# Reshaping a two-helix minibinder against a bacterial ribosomal protein

The target is the large ribosomal subunit protein uL22 from Bacteria.

Target sequence: MLVKASASHLPITPRKVQLVAFAIKHMKPAEAVTVLSYLNKNAASYLMKVIMQAVANAKNNHHLAPESLSFDQIIITKGMTLKRFNAGARGRGKPYQRLRSHVTVILKSRPEDDQPLVGPTPPTPITPIKKSKSKK

Starting design, a 71-residue minibinder: DRRIKLIILMIKMQRYLDLEDELDELEEIIEEIDEGNEEERRYYKKRLAKLERRLERYKRRLKRFVRELQQ

Co-folded model of the target and the binder:
């Protein structure tokens, strides 16, 4: 099953976030959050927050253990470019493009260690739920 | 072993992002140079090109390192 979170209009360039995402997508989400937390860079921080939101969505809305999650896809697109202000702080404003990024993190669950159901137990019988033929 | 590889990855990623920030700073400087000041503009554009080549080389090495971690 897939769980996602996204953030729009992040004030960072897509190329920074794309490289960071490429570097961490092979990790478990919990490990990726740890690595990103040590980088002390905005590109890492914004991506880390989206990953944390996706993990929280999986835990709270689908009752999935964070350890059972893996990255399915990290999508980064270029957001709307704001026009530059040459009249910033008194006609000496910086003429630059404010490239923004939209980031979507998609996680997938592995049913082996986890039951993707609500409440105390799933409605399934005593048999293990991991990839059983009766999914509901 | 894995902890050491992750520390190396963190160092490489930090260095890459530092280089990207330097690139952004140079681009900003170039945009602020007056149109008539061609000598100053040429100087910073030369530095920008040098940084771009360095950044691309580093990015390739970083990507290779990441692929090796998967194996």
């Amino acid at each position: 099953m897939l769980v996602k979170a996204s953030a729009s209009h992040l004030p960072i360039t897509p190329r920074k976030v794309q490289l960071v995402a490429f570097a961490i997508k092979h990790m478990k989400p919990a490990e990726a959050v740890t690595v990103l937390s040590y980088l002390n860079k905005n590109a890492a921080s914004y991506l880390m927050k989206v990953i944390m939101q996706a993990v929280a969505n999986a835990k709270n809305n689908h009752h999935l253990a964070p350890e059972s999650l893996s990255f399915d896809q990290i999508i980064i697109t270029k957001g709307m470019t704001l026009k530059r202000f040459n009249a910033g702080a008194r006609g000496r404003g910086k003429p630059y493009q404010r490239l923004r990024s939209h980031v979507t993190v998609i996680l997938k669950s592995r049913p082996e260690d986890d039951q993707p159901l609500v409440g105390p137990t799933p409605p399934t019988p005593i048999t293990p739920i991991k990839k059983s033929k009766s999914k509901k | 072993d894995r902890r050491i590889k992750l520390i190396i990855l963190m160092i490489k990623m930090q260095r890459y992002l530092d280089l990207e920030d330097e690139l952004d700073e140079l681009e900003e400087i170039i945009e602020e140079i007056d149109e008539g000041n061609e000598e100053e503009r040429r100087y910073y554009k030369k530095r920008l090109a040098k940084l771009e080549r360095r950044l691309e080389r580093y990015k390739r090495r970083l990507k290779r390192f990441v692929r090796e971690l998967q194996q």

The structures here are computer models, and whether each change strengthens, weakens or preserves binding is likewise a computed judgement, not a laboratory measurement.

1. Round 1 makes four edits to the starting design: Met10Ser and Glu31Met in helix 1, and Leu62Ile and Gln70Met in helix 2. Together they are expected to leave affinity about the same, so the starting design stays the best design so far. Met10 lies against the target's Val35 and Tyr38; Ser10 keeps only Tyr38, while the binder's Leu6 newly reaches Val35. Met31 holds Tyr96 but gives up Pro95. Ile62 still meets Leu19, and Met70 still meets His26. The small, polar serine probably costs some greasy contact, which Leu6 may partly make good.

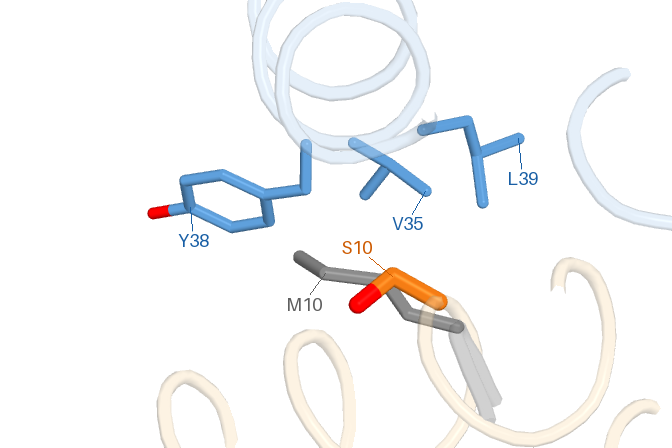
Met10Ser beside target residues Val35, Tyr38 and Leu39, with the old side chain in gray, the new one in orange and the target's residues in blue. The close-ups each come from a single predicted structure, whose polar contacts are dashed; the text counts only contacts that most of the models share.

2. Round 2 returns to the starting design with Asp18Asn in helix 1 and Lys63Leu and Val66Thr in helix 2. This set is expected to reduce affinity, and it is not carried forward. Asp18 forms a salt bridge with the target's Lys41; Asn18 has no charge and offers a hydrogen bond instead. Leu63 stays against Phe22, as Lys63 did. Thr66 keeps Ala23 but loses Phe22, and Gln70 gains a hydrogen bond to His26. A likely reason is the lost charge pairing at Lys41, though the three edits cannot be separated.

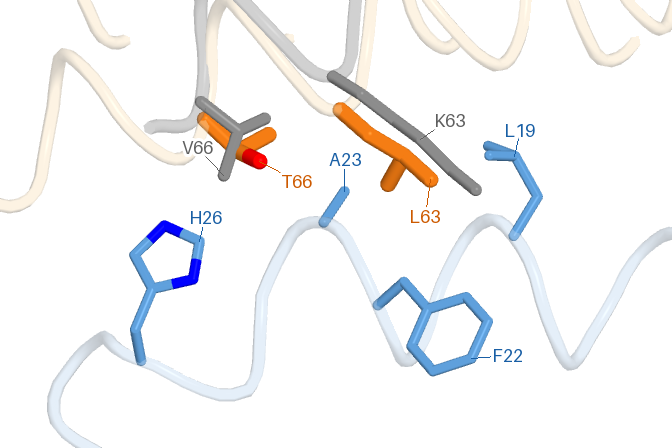
Val66Thr and Lys63Leu beside target residues Leu19, Phe22, Ala23 and His26.

3. Round 3 edits the starting design at Asp24Glu, Glu31His and Glu32Phe in helix 1, and Gln70Asn in helix 2. The combination is expected to enhance affinity, and it becomes the best design so far. Glu24 keeps the salt bridge to the target's Lys16 and adds a hydrogen bond to Thr13. Glu31 touches Pro95 and Tyr96; His31 touches Lys94 and Tyr96, its side chain hydrogen-bonds to the backbone of Pro95, and its own backbone hydrogen-bonds to Lys94. Glu32 has no lasting contact, whereas Phe32 lies against Tyr96. Asn70 still meets His26. The new aromatic contact with Tyr96 may help, but no single edit can claim the gain.

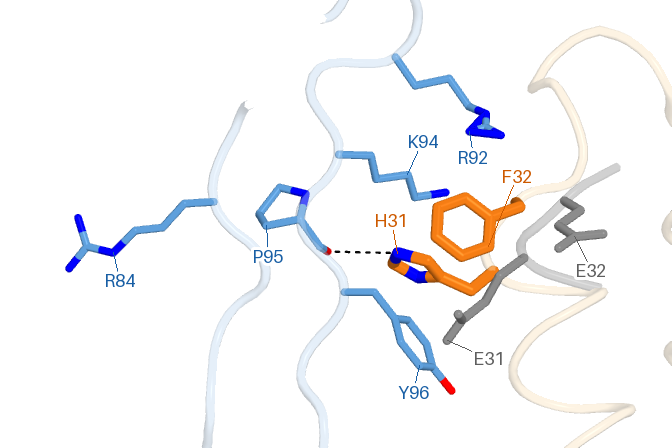
Glu31His and Glu32Phe beside target residues Arg84, Arg92, Lys94, Pro95 and Tyr96.

4. Round 4 builds on that design with Met10Trp, Glu28Trp and His31Ser in helix 1, and Arg67Ile in helix 2. It is expected to reduce affinity greatly, so the round 3 design stands. Trp10 loses Val35, gains Leu39 and hydrogen-bonds to the backbone of Tyr38. Glu28 touches Tyr96 and pairs with Arg98; Trp28 keeps only Tyr96. Ser31 also keeps Tyr96 but loses Lys94 and both hydrogen bonds. Ile67 gains firmer contact with Phe22. The uncharged tryptophan cannot replace the salt bridge to Arg98, which probably contributes to the loss.

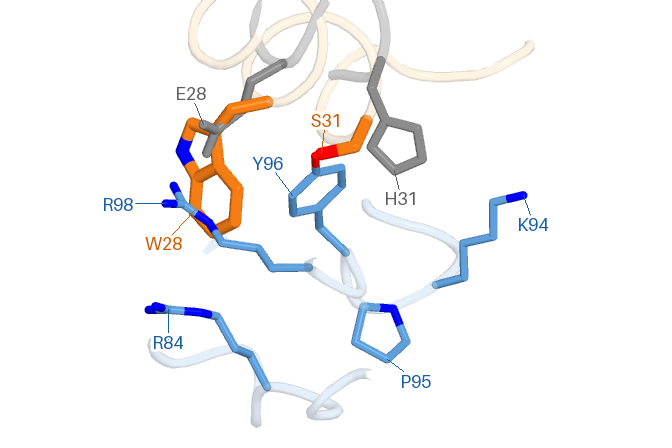
His31Ser and Glu28Trp beside target residues Arg84, Lys94, Pro95, Tyr96 and Arg98.

5. Round 5 tries Arg2Lys, Met13Ala and Glu27Gln, all in helix 1, on the round 3 design. Affinity is expected to be greatly reduced, and the edits are dropped. Before them, Arg2 pairs with the target's Glu31, Met13 fills a space among Val20, Ala23 and Leu39, and Glu27 pairs with Arg15. Afterwards the model gives no dependable placement of the binder, so the new contacts cannot be read. Lysine keeps the positive charge at position 2. Alanine is much smaller than methionine, and a poorly filled greasy patch is one plausible cause.

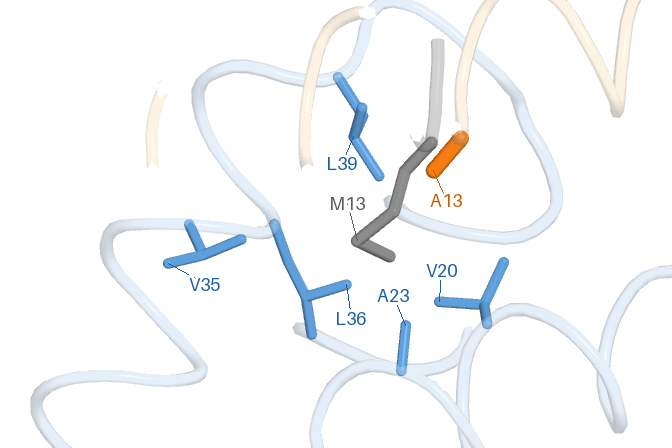
Met13Ala beside target residues Val20, Ala23, Val35, Leu36 and Leu39.

6. Round 6 applies Tyr16Leu in helix 1 and Leu62Phe and Arg67His in helix 2 to the round 3 design. Little change in affinity is expected, and the best design so far is kept. Leu16 holds the target's Leu19 just as Tyr16 does. Phe62 keeps Leu19 and adds Ala23, while His67 loses the slight touch that Arg67 had on Phe22. Around them, Leu17 gains Leu19 and Lys63 loses it. Leu19 evidently accepts either an aromatic or an aliphatic neighbor at position 16 in the model, presumably because both are largely hydrophobic.

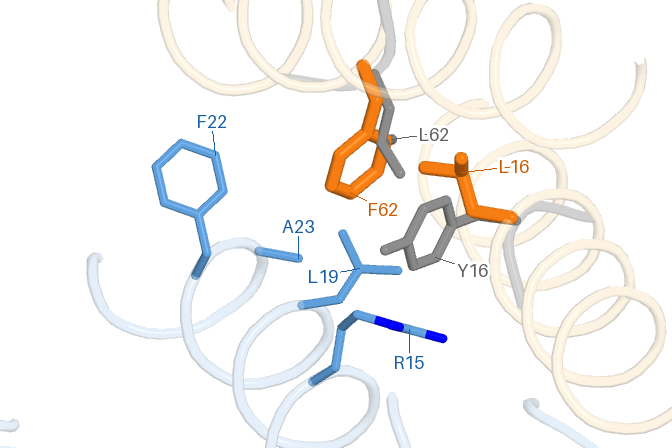
Leu62Phe and Tyr16Leu beside target residues Arg15, Leu19, Phe22 and Ala23.

7. Round 7 puts Leu6Gln, Glu20Asp and Glu27Gln in helix 1 and Arg67Phe in helix 2 of the round 3 design. The result is expected to bind about as well as before, and the best design so far does not change. Gln6 has only a faint hold on the target's Glu31 and Val35, which Leu6 touches firmly. Asp20 keeps the salt bridge to Arg15 and the contact with Lys16. Gln27 gives up its own salt bridge to Arg15, and Phe67 finds no lasting partner. Since Asp20 keeps its negative charge, Arg15 still has a partner, which may cushion the loss at position 27.

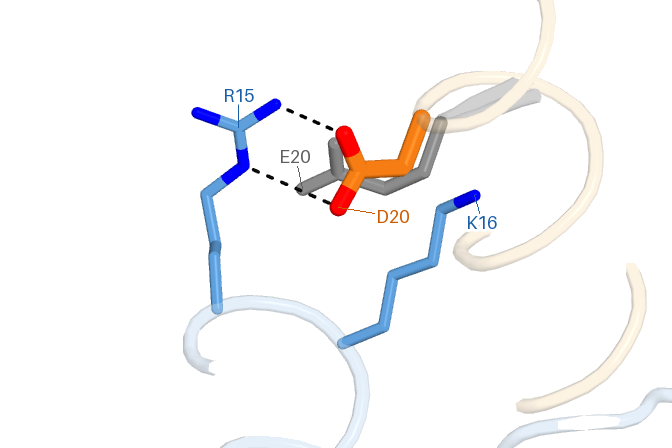
Glu20Asp beside target residues Arg15 and Lys16.

8. Round 8 combines Met10Val, Glu20Asp and Asp21Gln, all in helix 1, on the round 3 design. This is expected to reduce affinity greatly, and the earlier design is retained. Met10 lies against the target's Val35 and Tyr38, Glu20 pairs with Arg15, and Asp21 pairs with both Lys16 and Lys41. The variant has no trustworthy modelled placement, so its contacts are unknown. Glu20Asp also appears in round 7 without a predicted loss, which draws suspicion to the other two edits. Glutamine is neutral and cannot form Asp21's salt bridges, a likely part of the problem.

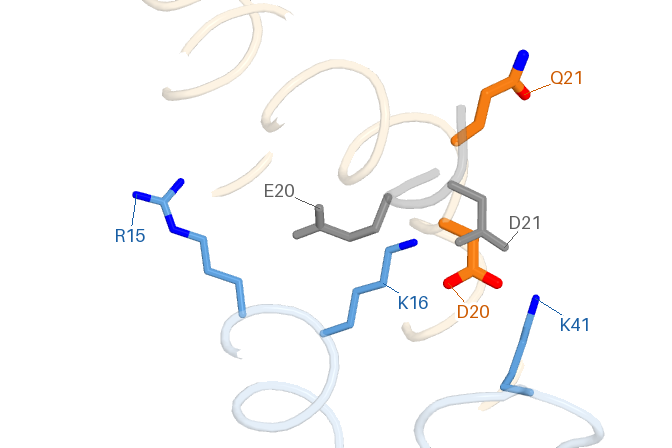
Glu20Asp and Asp21Gln beside target residues Arg15, Lys16 and Lys41.

9. Round 9 changes the round 3 design by Leu9Arg, Glu28Leu and His31Trp in helix 1 and Lys63Ile in helix 2. A large reduction in affinity is expected, and none of these edits is kept. Leu9 lightly meets the target's Ala23 and Met27, Glu28 pairs with Arg98, His31 engages Lys94, Pro95 and Tyr96, and Lys63 rests against Leu19 and Phe22. The model does not place the variant reliably enough to show what replaces these contacts. Leucine at position 28 has no charge to offer Arg98, which may be one reason among several.

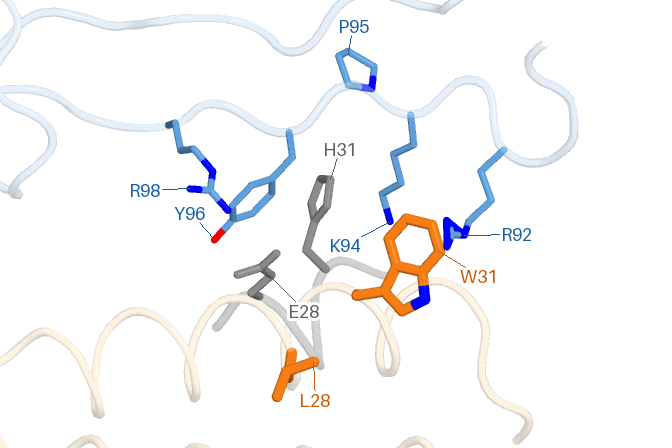
His31Trp and Glu28Leu, with the variant laid onto the earlier design's pose, beside target residues Arg92, Lys94, Pro95, Tyr96 and Arg98.

10. Round 10 gives the round 3 design Asp1Ser in the opening loop, Met10Ile in helix 1 and Leu62Phe in helix 2. Affinity is expected to be enhanced, and this becomes the best design so far. Residue 1 has no lasting contact before or after. Ile10 keeps the target's Val35 and Tyr38 and adds Leu39. Phe62 keeps Leu19 and adds Phe22 and Ala23. Leu17 gains Leu19, though Lys63 loses it and Glu24 loses its hydrogen bond to Thr13. The broader hydrophobic contact probably helps, but the edits are not tested apart.

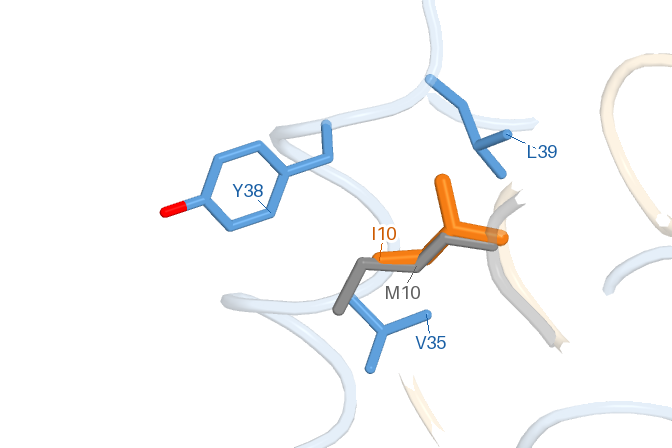
Met10Ile beside target residues Val35, Tyr38 and Leu39.

11. Round 11 starts from the round 10 design and adds Arg54Met, Leu55Ile and Tyr58Asn, all in helix 2. Affinity is expected to stay about level, and the round 10 design remains the best so far. None of the three positions has a lasting target contact before or after the edits. Elsewhere, Glu24 regains its hydrogen bond to the target's Thr13, while Leu17 loses Leu19. Positions away from the interface plausibly have little direct effect on binding, even when their chemistry changes as much as tyrosine to asparagine.

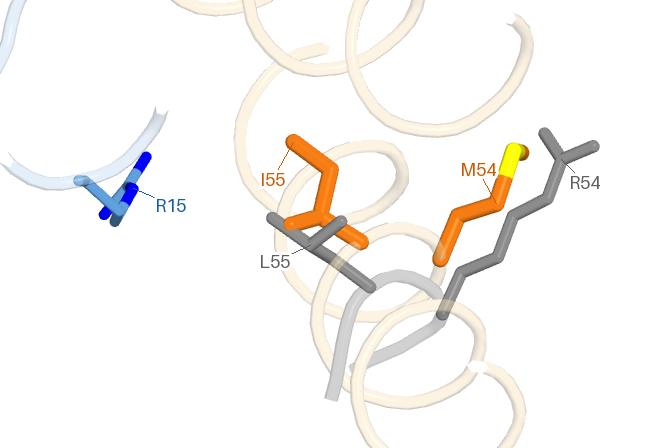
Leu55Ile and Arg54Met, with target residue Arg15.

12. Round 12 tests Met13Ile in helix 1, Asp34Tyr in the loop between the helices and Val66Ile in helix 2 on the round 10 design. The set is expected to reduce affinity and is not adopted. Met13 touches the target's Val20, Ala23 and Leu39; Ile13 loses Val20. Tyr34 gives up a slight contact with Arg90, and Ile66 keeps both Phe22 and Ala23. Isoleucine is hydrophobic like methionine but differs in shape, so a poorer fit at position 13 is a reasonable suspicion, not a demonstrated cause.

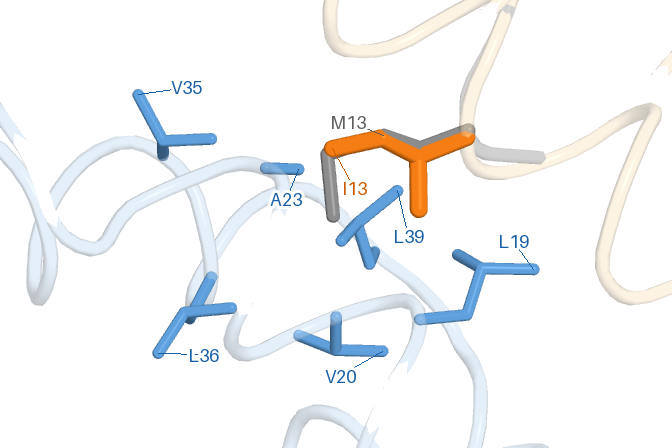
Met13Ile beside target residues Leu19, Val20, Ala23, Val35, Leu36 and Leu39.

13. Round 13 brings Leu9Val, Ile10Val and Glu24Ile, all in helix 1, to the round 10 design. Affinity is expected to fall greatly, and the round 10 design is kept. Val9 retains only a faint contact with the target's Val35, losing Ala23 and Met27. Val10 still meets Val35, Tyr38 and Leu39. Ile24 has no salt bridge to Lys16, only slight contacts with Thr13, Arg15 and Lys16. Leu17 loses Leu19 while Lys59 gains it. Swapping a negative charge for a greasy side chain beside Lys16 is a probable contributor.

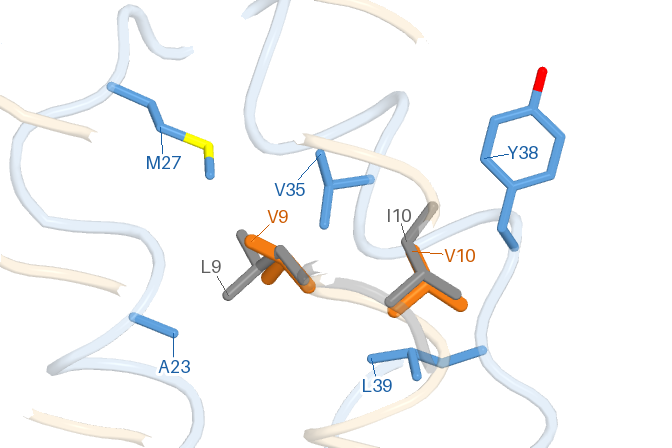
Ile10Val and Leu9Val beside target residues Ala23, Met27, Val35, Tyr38 and Leu39.

14. Round 14 places Ile10Thr, Tyr16Leu, Leu23Val and Glu28Asp, all in helix 1, on the round 10 design. They are expected to reduce affinity, so the best design so far is unchanged. Thr10 loses the target's Val35, Leu16 keeps Leu19, and Val23 has the same faint touch on Arg15 as Leu23. Glu28 pairs with Arg84 and Arg98 and touches Tyr96; Asp28 keeps Arg98, loses Arg84 and hydrogen-bonds to Tyr96. Aspartate has the same charge but a shorter side chain, which may explain why one arginine is left unpaired.

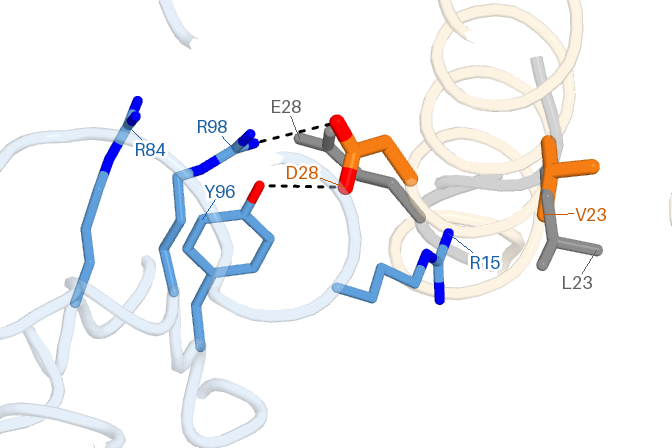
Glu28Asp and Leu23Val beside target residues Arg15, Arg84, Tyr96 and Arg98.

15. Round 15 introduces Tyr16Leu and Leu23Asp in helix 1 and Lys45Glu in helix 2 of the round 10 design. No real change in affinity is expected, and the edits are not carried forward. Leu16 again holds the target's Leu19. Asp23 forms a salt bridge with Arg15, which Leu23 only grazes, and residue 45 has no lasting contact either way. Leu17 loses Leu19, while Glu20 and Lys59 gain it. Lys59 also sits near Arg15, and this proximity of like charges may offset some of the benefit of the new salt bridge.

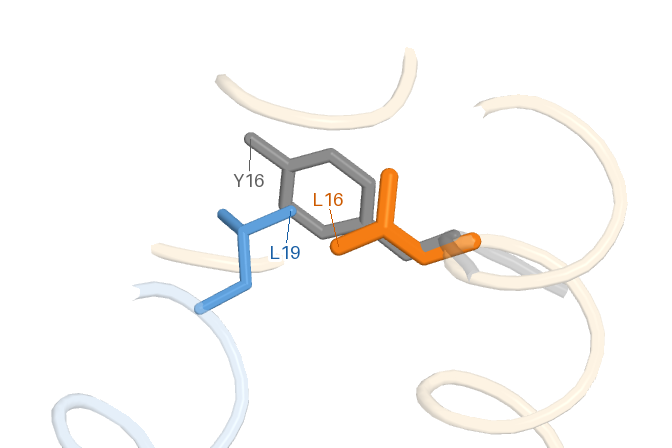
Tyr16Leu beside target residue Leu19.

16. Round 16 edits four helix 1 positions of the round 10 design: Met13Trp, Leu17Asp, Leu23Asp and Glu28Ile. Affinity is expected to drop greatly, and the earlier design stands. Met13 and Leu17 both lie against the target's Val20; Met13 also meets Ala23 and Leu39, and Leu17 meets Lys16, Leu19 and Lys41. Glu28 pairs with Arg84 and Arg98. The variant's placement is too uncertain to reveal new contacts. A charged aspartate among such hydrophobic neighbors is probably unfavorable, but bulky Trp13 and uncharged Ile28 may also contribute.

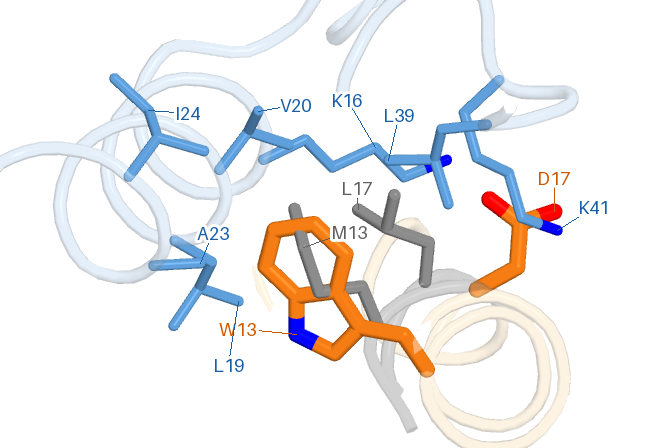
Met13Trp and Leu17Asp beside target residues Lys16, Leu19, Val20, Ala23, Ile24, Leu39 and Lys41.

17. Round 17 makes Glu24Gln, Glu28Phe and Phe32Leu, all in helix 1, on the round 10 design. The trio is expected to reduce affinity, leaving the best design so far in place. Gln24 replaces the salt bridge to the target's Lys16 with a hydrogen bond. Phe28 keeps Tyr96 but loses the pairing with Arg84 and Arg98. Phe32 lies against Asn86, Gly91, Lys94 and Tyr96; Leu32 makes only slight contact with Arg92 and Lys94. The loss of two negative charges facing basic target residues is a likely cause, with the lost aromatic contact another candidate.

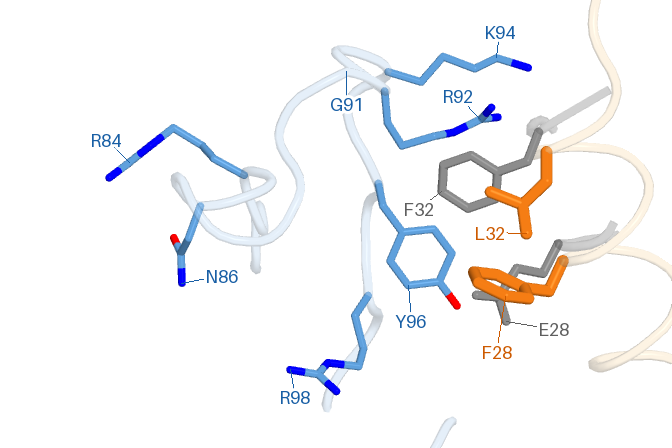
Phe32Leu and Glu28Phe beside target residues Arg84, Asn86, Gly91, Arg92, Lys94, Tyr96 and Arg98.

18. Round 18 sets Glu20Asp, Asp21Phe and Glu28Tyr in helix 1 and Leu55Glu in helix 2 of the round 10 design. It is expected to reduce affinity greatly and is set aside. Asp20 keeps the target's Arg15 and Lys16. Phe21 loses the salt bridges to Lys16 and Lys41, retaining a faint touch on Lys16. Tyr28 keeps Tyr96 and hydrogen-bonds to Asn86, but no longer pairs with Arg84 or Arg98. Residue 55 remains without lasting contact. Losing negative charge at both 21 and 28 probably matters, though their shares are unknown.

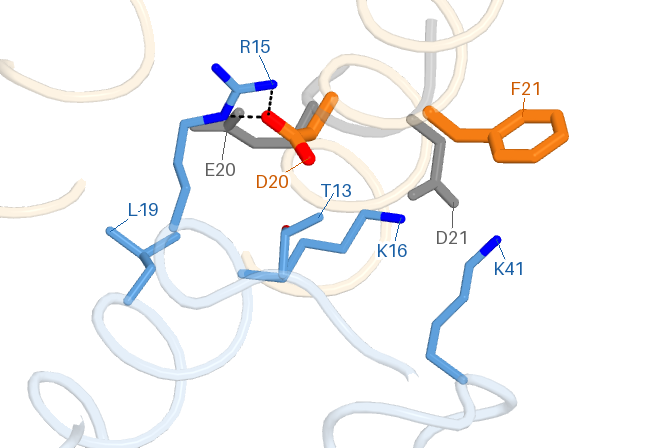
Glu20Asp and Asp21Phe beside target residues Thr13, Arg15, Lys16, Leu19 and Lys41.

19. Round 19 tries Arg2Val, Glu20Phe, Glu28Asp and Phe32His, all in helix 1, on the round 10 design. The change is expected to reduce affinity, and the round 10 design is kept. Val2 loses the salt bridge to the target's Glu31. Phe20 gains Leu19 and still touches Arg15 and Lys16, but cannot pair with Arg15. Asp28 keeps Arg98 alone, and His32 has no lasting contact. His31 touches Phe85 but loses both hydrogen bonds, at Lys94 and Pro95. The lost charge pairs are a probable reason, though the edits cannot be ranked.

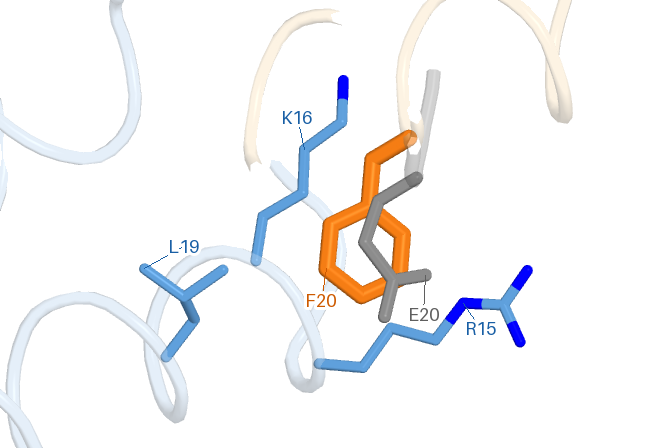
Glu20Phe beside target residues Arg15, Lys16 and Leu19.

The best design overall is the one from round 10. It carries Asp1Ser, Met10Ile, Asp24Glu, Glu31His, Glu32Phe, Leu62Phe and Gln70Asn, and is expected to bind with far greater affinity than the starting design.

Final design: SRRIKLIILIIKMQRYLDLEDELEELEEIIHFIDEGNEEERRYYKKRLAKLERRLERYKRRFKRFVRELNQ

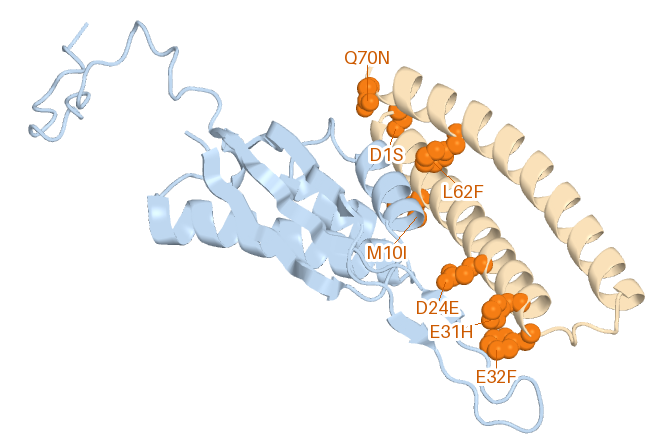
The whole final complex, with the target in pale blue, the binder in pale orange and the side chains that differ from the start as orange spheres.

What this target wants from a binder, as far as the predictions show, is a helix that is hydrophobic on one side and negatively charged where it meets basic residues. Helix 1 carries most of the interface. Positions 10, 13 and 17 face a greasy patch that includes Val20, Val35 and Leu39. The predictions favor isoleucine at 10, methionine at 13 and leucine at 17. Alanine, isoleucine and tryptophan at 13 all appear in sets expected to weaken binding. Position 10 is less clear: serine comes without a predicted loss in one set, while valine accompanies large losses in two. Position 16 needs only a hydrophobic side chain, tyrosine or leucine, to meet Leu19.

The acidic residues answer the target's lysines and arginines. Asp18, Asp21, Glu24 and Glu28 are best kept, since every set that neutralizes one of them is expected to bind less well. At position 28 even aspartate appears only in weaker sets, so glutamate is favored. Position 20 tolerates aspartate in one set, and Glu27 can become glutamine in one.

Near the end of helix 1, His31 and Phe32 suit the stretch around Lys94, Pro95 and Tyr96, and each replacement tried in their place belongs to a weaker set. Helix 2 adds hydrophobic support through Phe62 and Val66 against Phe22 and Ala23. Positions 54, 55 and 58 offer little direct leverage. Because the edits came in groups, these are preferences to test one at a time, not settled rules.